# Nanobody edits at a helix-and-strand surface of UvrC

This site on UvrABC system protein C (UvrC) from Thermotoga maritima mixes aliphatic side chains with glutamates and lysines. A binder has to cover nonpolar surface while leaving the neighbouring charges with either water or a suitable partner.

Target sequence: MKEKIRKKILLAPEEPGVYIFKNKGVPIYIGKAKRLSNRLRSYLNPQTEKVFRIGEEADELETIVVMNEREAFILEANLIKKYRPKYAVRLKDTDF

Starting nanobody (VHH): DVQLQASGGGSVQAGGSLRLSCVASQNISSFKILGWYRQVPGSQRERVALIYNDVPLYAGSVEGRFTISRDNAKNSIYLQMNNLKPEDSAVYYCRAENDRNYWGQGTQVTVSS

Co-folded model of the target and the binder:
């Protein structure tokens, strides 16, 4: 995992939101969280190979804070539909 | 350093429309997040709308009535506000984010019954 991504995970707020792992400008995984800080820290200690591969492949992490879980769900769905990230289908099945 | 100038506020009767504009001092194509927030005296600033790469998100209270948009050629962000209600009265602030957050100075919207 690149150091700039690790730093961004450590600074992630305890807020609901959407997170986007990218490689070379292309979203590779898009997820939502009730608390961005809690969800993103799981990428520092990956429990599955898919979580590990996302963290290793990514060169950028973006976060979008929203007002609540419903907004996170709606935004995540729209971004997945637009970008069709390579890990979204498989990782939805393995979500914690 | 980025400057944001908000305008288009004013007084309008309930049911009326206003269009807010926000002009940036540099190309808005470099911003990941563009948005509009509002604040009434004594309350916290609340999100009205944001846009990430042309994907909008609206507060539930304004959905269907407000539309956020951008014009990269004019370095401008817009909020079209239709069917305005007295509870929409606030100071409206535009926001732009890349590695840093930038805020406009605000524009007053007043909706009377």
């Amino acid at each position: 995992m690149k150091e700039k991504i690790r730093k961004k995970i450590l600074l992630a707020p305890e807020e609901p939101g959407v997170y986007i792992f990218k490689n070379k400008g292309v979203p590779i995984y898009i997820g939502k969280a009730k608390r961005l800080s809690n969800r993103l820290r799981s990428y520092l200690n990956p429990q599955t190979e898919k979580v590990f591969r996302i963290g290793e492949e990514a060169d950028e992490l973006e976060t979008i804070v929203v007002m609540n879980e419903r907004e996170a769900f709606i935004l995540e769905a729209n971004l997945i539909k637009k970008y069709r990230p390579k890990y979204a289908v498989r990782l939805k099945d393995t979500d914690f | 350093d980025v400057q944001l100038q908000a305008s288009g506020g004013g007084s309008v009767q309930a049911g009326g429309s206003l269009r807010l504009s926000c002009v940036a001092s540099q190309n808005i194509s470099s911003f990941k997040i563009l948005g509009w927030y509002r604040q009434v005296p004594g309350s916290q600033r609340e999100r009205v709308a944001l846009i990430y790469n042309d994907v909008p998100l609206y507060a539930g209270s304004v959905e269907g009535r407000f539309t956020i948009s951008r014009d990269n050629a004019k370095n401008s962000i817009y909020l079209q506000m239709n069917n305005l209600k007295p509870e929409d009265s606030a100071v409206y602030y535009c926001r732009a984010e890349n590695d840093r957050n930038y805020w406009g100075q605000g524009t007053q919207v007043t909706v009377s019954s």

All structures and binding outcomes here come from computation, not experiment. Residues are numbered sequentially along each chain, without an antibody numbering scheme.

The target's strands contribute Ile20, Glu62 and Ile64, and its helical surface contributes Glu71, Leu75, Leu79, Lys82 and Tyr83. Each variant is made from the template, the best design so far, and ranked against it.

## N98D

Binder Asn98, in CDR3, has no stable contact with the target. The variant ranks higher and becomes the template. Asp98 also makes no lasting contact, although binder Leu57 gains packing against target Leu75. The contacts do not show how the edit helps.

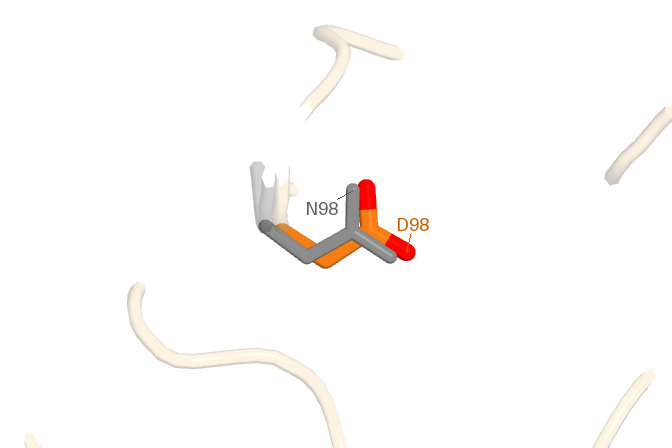
N98D, with the old side chain gray and the new one orange; target residues, blue in close-ups, are too distant to appear. Dashes in these pictures mark polar contacts in a single prediction; the text follows the consensus of the predictions, so the two can differ.

## N53G

In CDR2, binder Asn53 hydrogen-bonds to target Tyr83. Glycine ranks higher and is carried forward. It only grazes Tyr83, so the hydrogen bond appears dispensable. Glycine may let the loop turn with less strain.

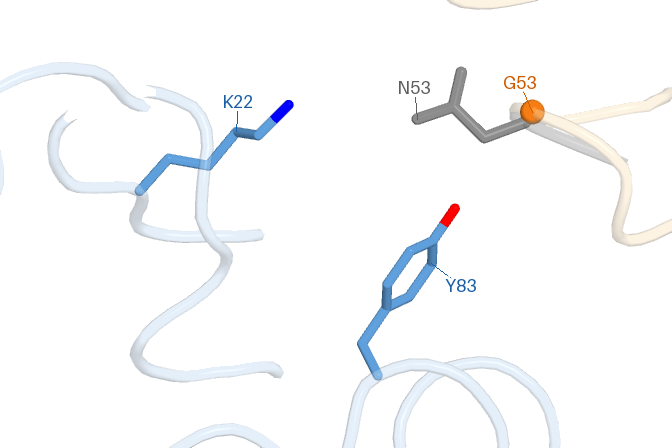
N53G beside target Lys22 and Tyr83.

## L50F+Y52F

Binder Leu50, in CDR2, lightly brushes target Ile64 and Val65. Binder Tyr52 lies against target Ile20, Glu62, Ile64, Leu79 and Tyr83 and hydrogen-bonds to Glu62. The pair ranks far lower, and no reliable binding pose emerges. Losing the tyrosine hydroxyl or crowding position 50 with a ring could each be responsible.

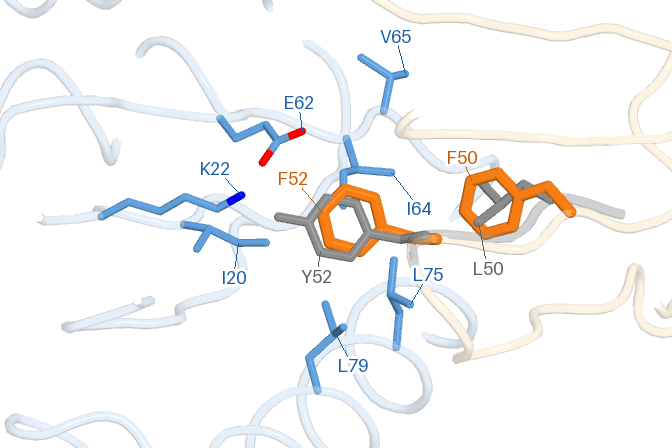
L50F+Y52F with target Ile20, Glu62, Ile64, Val65 and Leu79.

## K32N

Binder Lys32, in CDR1, forms salt bridges with target Glu60 and Glu62 and rests against the latter. The variant ranks about the same, so the template keeps lysine. Asn32 still touches Glu62 and hydrogen-bonds to it, which may offset the lost salt bridges.

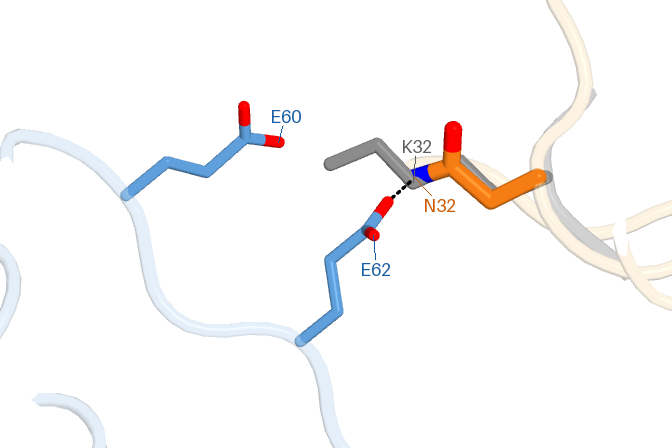
K32N facing target Glu60 and Glu62.

## V55S+A59I

In the binder's CDR2, Val55 sits against target Leu79 and Lys82, while Ala59 just reaches target Glu71. These edits rank far lower and leave the binder's placement uncertain. Serine probably gives up useful nonpolar contact, though the bulkier Ile59 may also interfere.

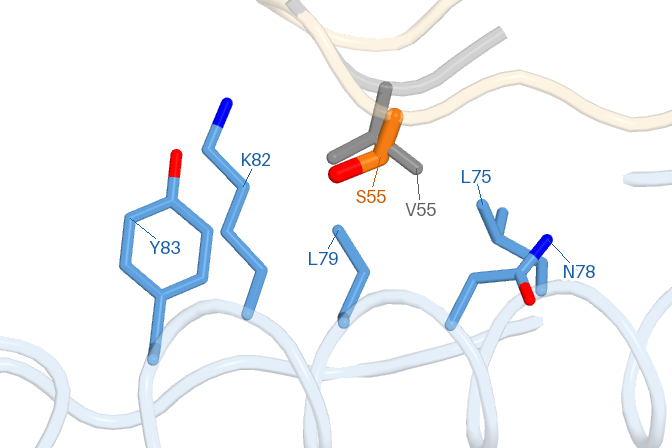
V55S near target Asn78, Leu79 and Lys82.

## K32N+I33E

Binder Lys32 pairs with target Glu60 and Glu62, and its CDR1 neighbour Ile33 contacts target Ile64. The result ranks far lower, with no dependable model of the complex. Because K32N alone is neutral on this template, I33E is the likely cause. It would put a carboxylate against a hydrophobic side chain on an already acidic strand.

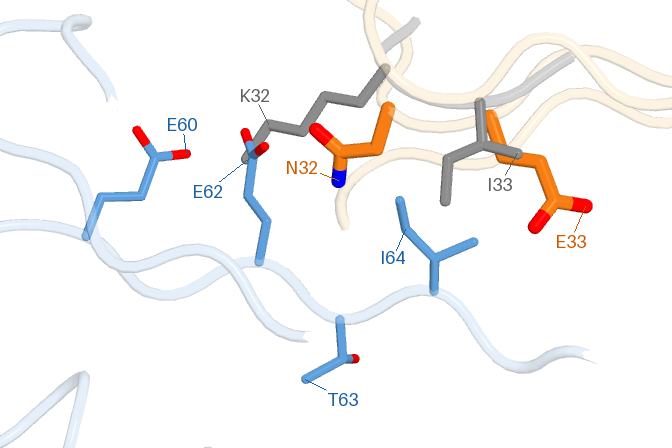
K32N+I33E overlaid on the template's pose, with target Glu60, Glu62 and Ile64.

## L50M+L57E

Binder Leu50 skims target Ile64 and Val65, while Leu57, also in CDR2, nestles among target Val66, Glu71, Ile74 and Leu75. This variant ranks far lower. Its contacts cannot be assigned reliably, but Glu57 would plausibly be partly buried beside the like charge of Glu71. A cost from methionine cannot be excluded.

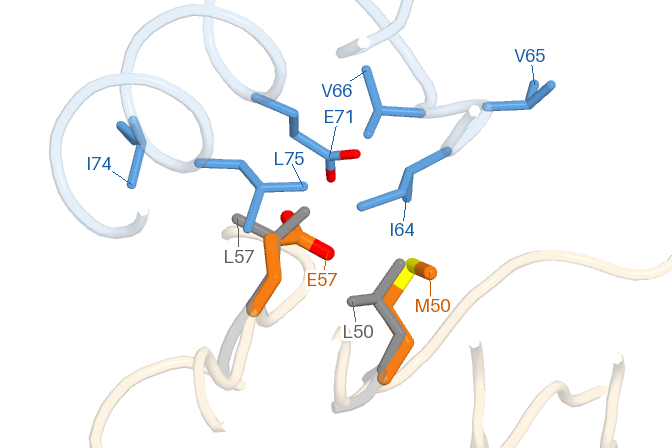
L50M+L57E overlaid on the template's pose, with target Ile64, Val66, Glu71, Ile74 and Leu75.

## S30N+R100S

Neither Ser30 in the binder's CDR1 nor Arg100 in its CDR3 touches the target consistently. Together the edits rank higher, and both enter the template. The new residues make no stable contacts either, so the interface does not explain the gain. Loop conformation or overall charge may matter.

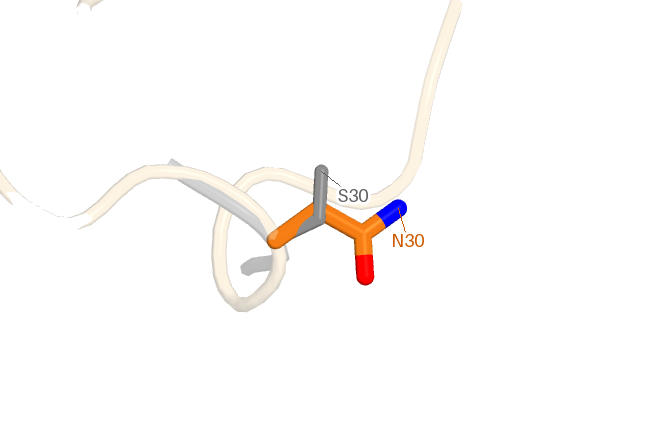
S30N, with no target residue near enough to draw.

## E97Q

Binder Glu97, in CDR3, has no persistent target contact. With glutamine there, the design ranks far lower. Gln97 hydrogen-bonds to the backbone of target Thr63 and Val65 and lies against Ile64 and Val65, but the pose shifts.

Binder Tyr37 now meets target Met67 and Glu71, and binder Lys32 moves from near target Lys8 to near Lys22. Binder Asp54 loses its salt bridge to target Lys82, and binder Val55 leaves target Asn78. The new contacts seem not to compensate for the disturbed fit of CDR2 on the helix.

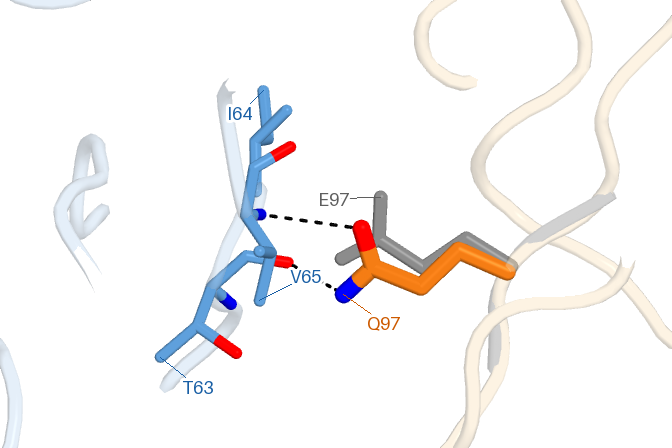
E97Q with target Thr63, Ile64 and Val65, the old binder superposed on the new pose.

## K32N+E97Q

In this template, binder Lys32 touches target Glu62 and lies near the like charge of target Lys8, while binder Glu97 has no steady partner on the target. The combination ranks far lower. Asn32 stays against Glu62, Gln97 again hydrogen-bonds to the target backbone, and the pose again shifts. Binder Asp54 loses target Lys82, and binder Val55 loses target Asn78 and Leu79. The resemblance to E97Q alone points to that edit.

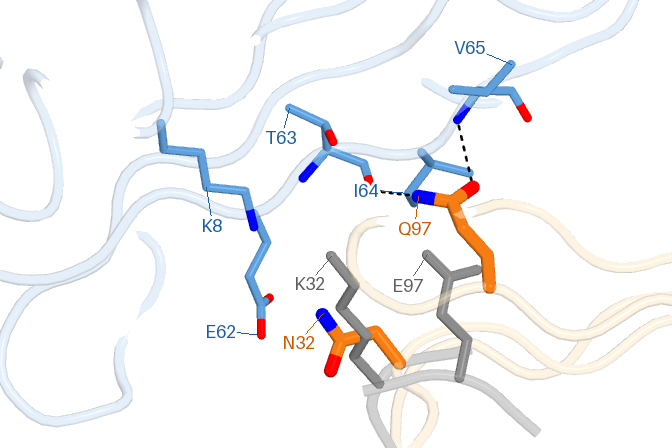
K32N+E97Q with target Lys8, Glu62, Thr63 and Val65.

## K32L+Y52R

Binder Lys32 and Tyr52 both contact target Glu62, and the tyrosine also covers target Ile20, Ile64 and Leu79. Replacing both gives a variant that ranks far lower and has no well-defined pose. Arginine could pair with glutamate, but its charge probably suits the surrounding hydrocarbon poorly. The effect of Leu32 is not separated.

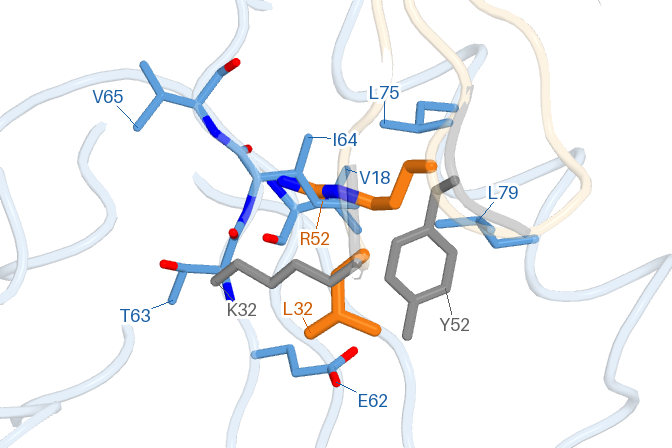
K32L+Y52R overlaid on the template's pose, with target Glu62, Ile64 and Leu79.

## L57Y

Binder Leu57 fits among target Val66, Glu71, Ile74 and Leu75. Tyrosine ranks far lower, and the binder cannot be placed with confidence. Its long, flat ring and polar tip likely fit badly in a space that accommodates branched leucine.

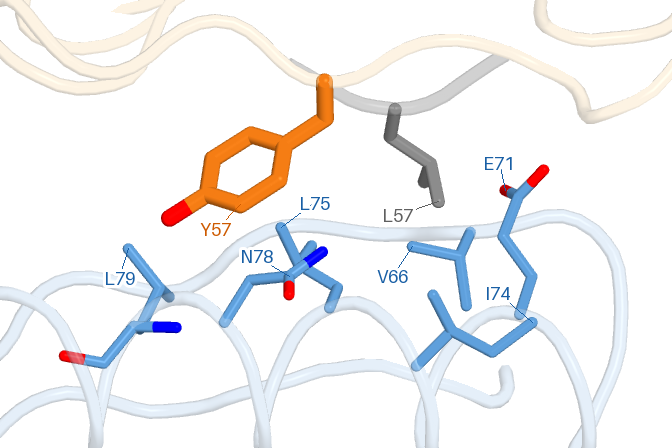
L57Y among target Val66, Glu71, Ile74 and Leu75.

## V55T

Binder Val55 rests on target Asn78, Leu79 and Lys82. The threonine variant ranks far lower and yields no trustworthy pose. Threonine keeps valine's shape but swaps a methyl for a hydroxyl, which suggests that this contact needs to be nonpolar. The same reasoning fits the variant containing V55S.

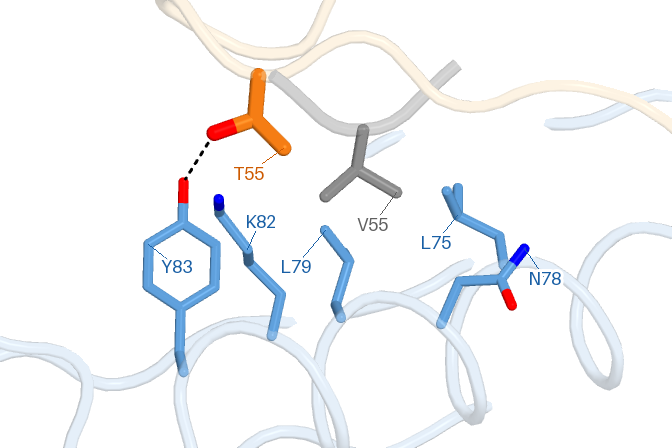
V55T against target Asn78, Leu79 and Lys82.

## Y52P

Binder Tyr52 spans the target's strands and helix, from Ile20 and Ile64 to Leu79 and Tyr83. Proline ranks far lower, leaving the complex unresolved. It removes both the aromatic ring and the hydrogen bond to target Glu62, and it may also distort the CDR2 backbone.

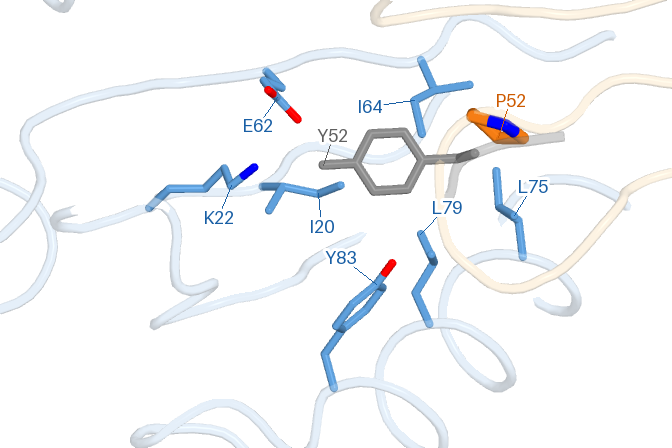
Y52P overlaid on the template's pose, with target Ile20, Glu62, Ile64, Leu79 and Tyr83.

## K32R+L57N

Binder Lys32 lies by target Glu62 and Lys8, and binder Leu57 covers the patch around target Ile74 and Leu75. This pair ranks far lower, without a credible pose. Small, polar asparagine would cover that patch poorly, though arginine, which keeps a positive charge at position 32, may contribute.

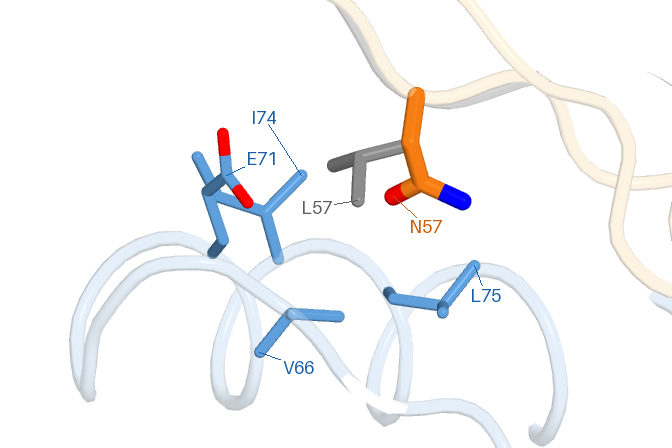
L57N overlaid on the template's pose, with target Val66, Glu71, Ile74 and Leu75.

## L50Y+Y52E

Binder Leu50 makes glancing contact with target Ile64, while binder Tyr52 packs there and hydrogen-bonds to target Glu62. The variant ranks far lower, and its binding geometry is uncertain. Glu52 would bring negative charge to a nonpolar surface next to Glu62, and a tyrosine at position 50 apparently cannot stand in for the lost one.

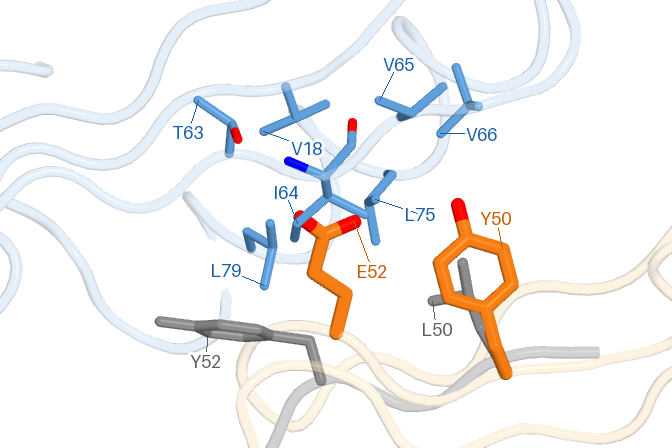
L50Y+Y52E overlaid on the template's pose, with target Ile64, Val65, Leu75 and Leu79.

## F31I+K32N

In CDR1, binder Phe31 has no stable target contact, while Lys32 touches target Glu62 close to target Lys8. The variant ranks higher and becomes the template. Ile31 makes no lasting contact, Asn32 hydrogen-bonds to Glu62, and binder Leu50 settles against target Ile64. Relief of repulsion from Lys8 may help, as may a reshaped loop. However, K32N alone is neutral on an earlier template and F31I is never tested alone, so neither edit can take the credit.

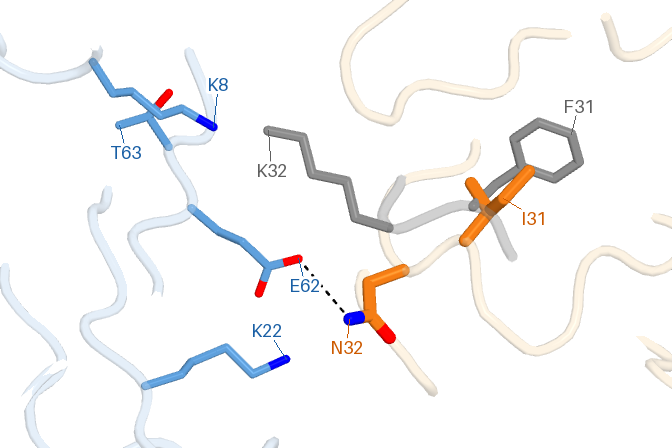
F31I+K32N with target Lys8, Lys22, Glu62 and Thr63.

## S30N+F31I+K32N+N53G+N98D+R100S

These accumulated edits give the best design overall. It ranks far higher than the start and has a confidently predicted interface.

Final sequence: DVQLQASGGGSVQAGGSLRLSCVASQNISNINILGWYRQVPGSQRERVALIYGDVPLYAGSVEGRFTISRDNAKNSIYLQMNNLKPEDSAVYYCRAEDDSNYWGQGTQVTVSS

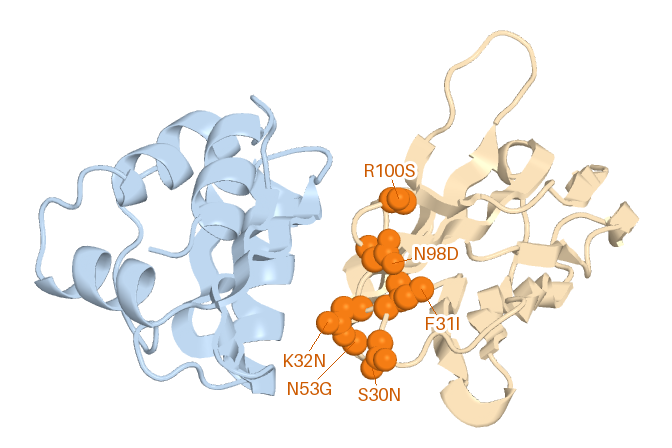
The final complex, with the target pale blue, the binder pale orange and side chains that differ from the start as orange spheres.

## What the predictions favor

The modelled interface rests on the binder's CDR2. Position 52 favors tyrosine, with its ring over target Ile20, Ile64 and Leu79 and a hydrogen bond to target Glu62. Position 55 favors small, nonpolar valine against target Leu79 and Lys82, and position 57 favors aliphatic leucine against target Ile74 and Leu75.

Around this core, binder Ile33 and Leu50 cover target Ile64, binder Asn32 hydrogen-bonds to target Glu62, and the binder's framework Arg47, never varied, forms a salt bridge with target Glu71.

The predictions favor keeping that core and editing its periphery, where the gains arise, often without a clear explanation in the contacts. They argue against polar or acidic residues at binder positions 33, 55 and 57, tyrosine at 57, and replacing Tyr52. They also favor keeping binder Glu97, since glutamine there adds contacts but shifts the pose and ranks far lower.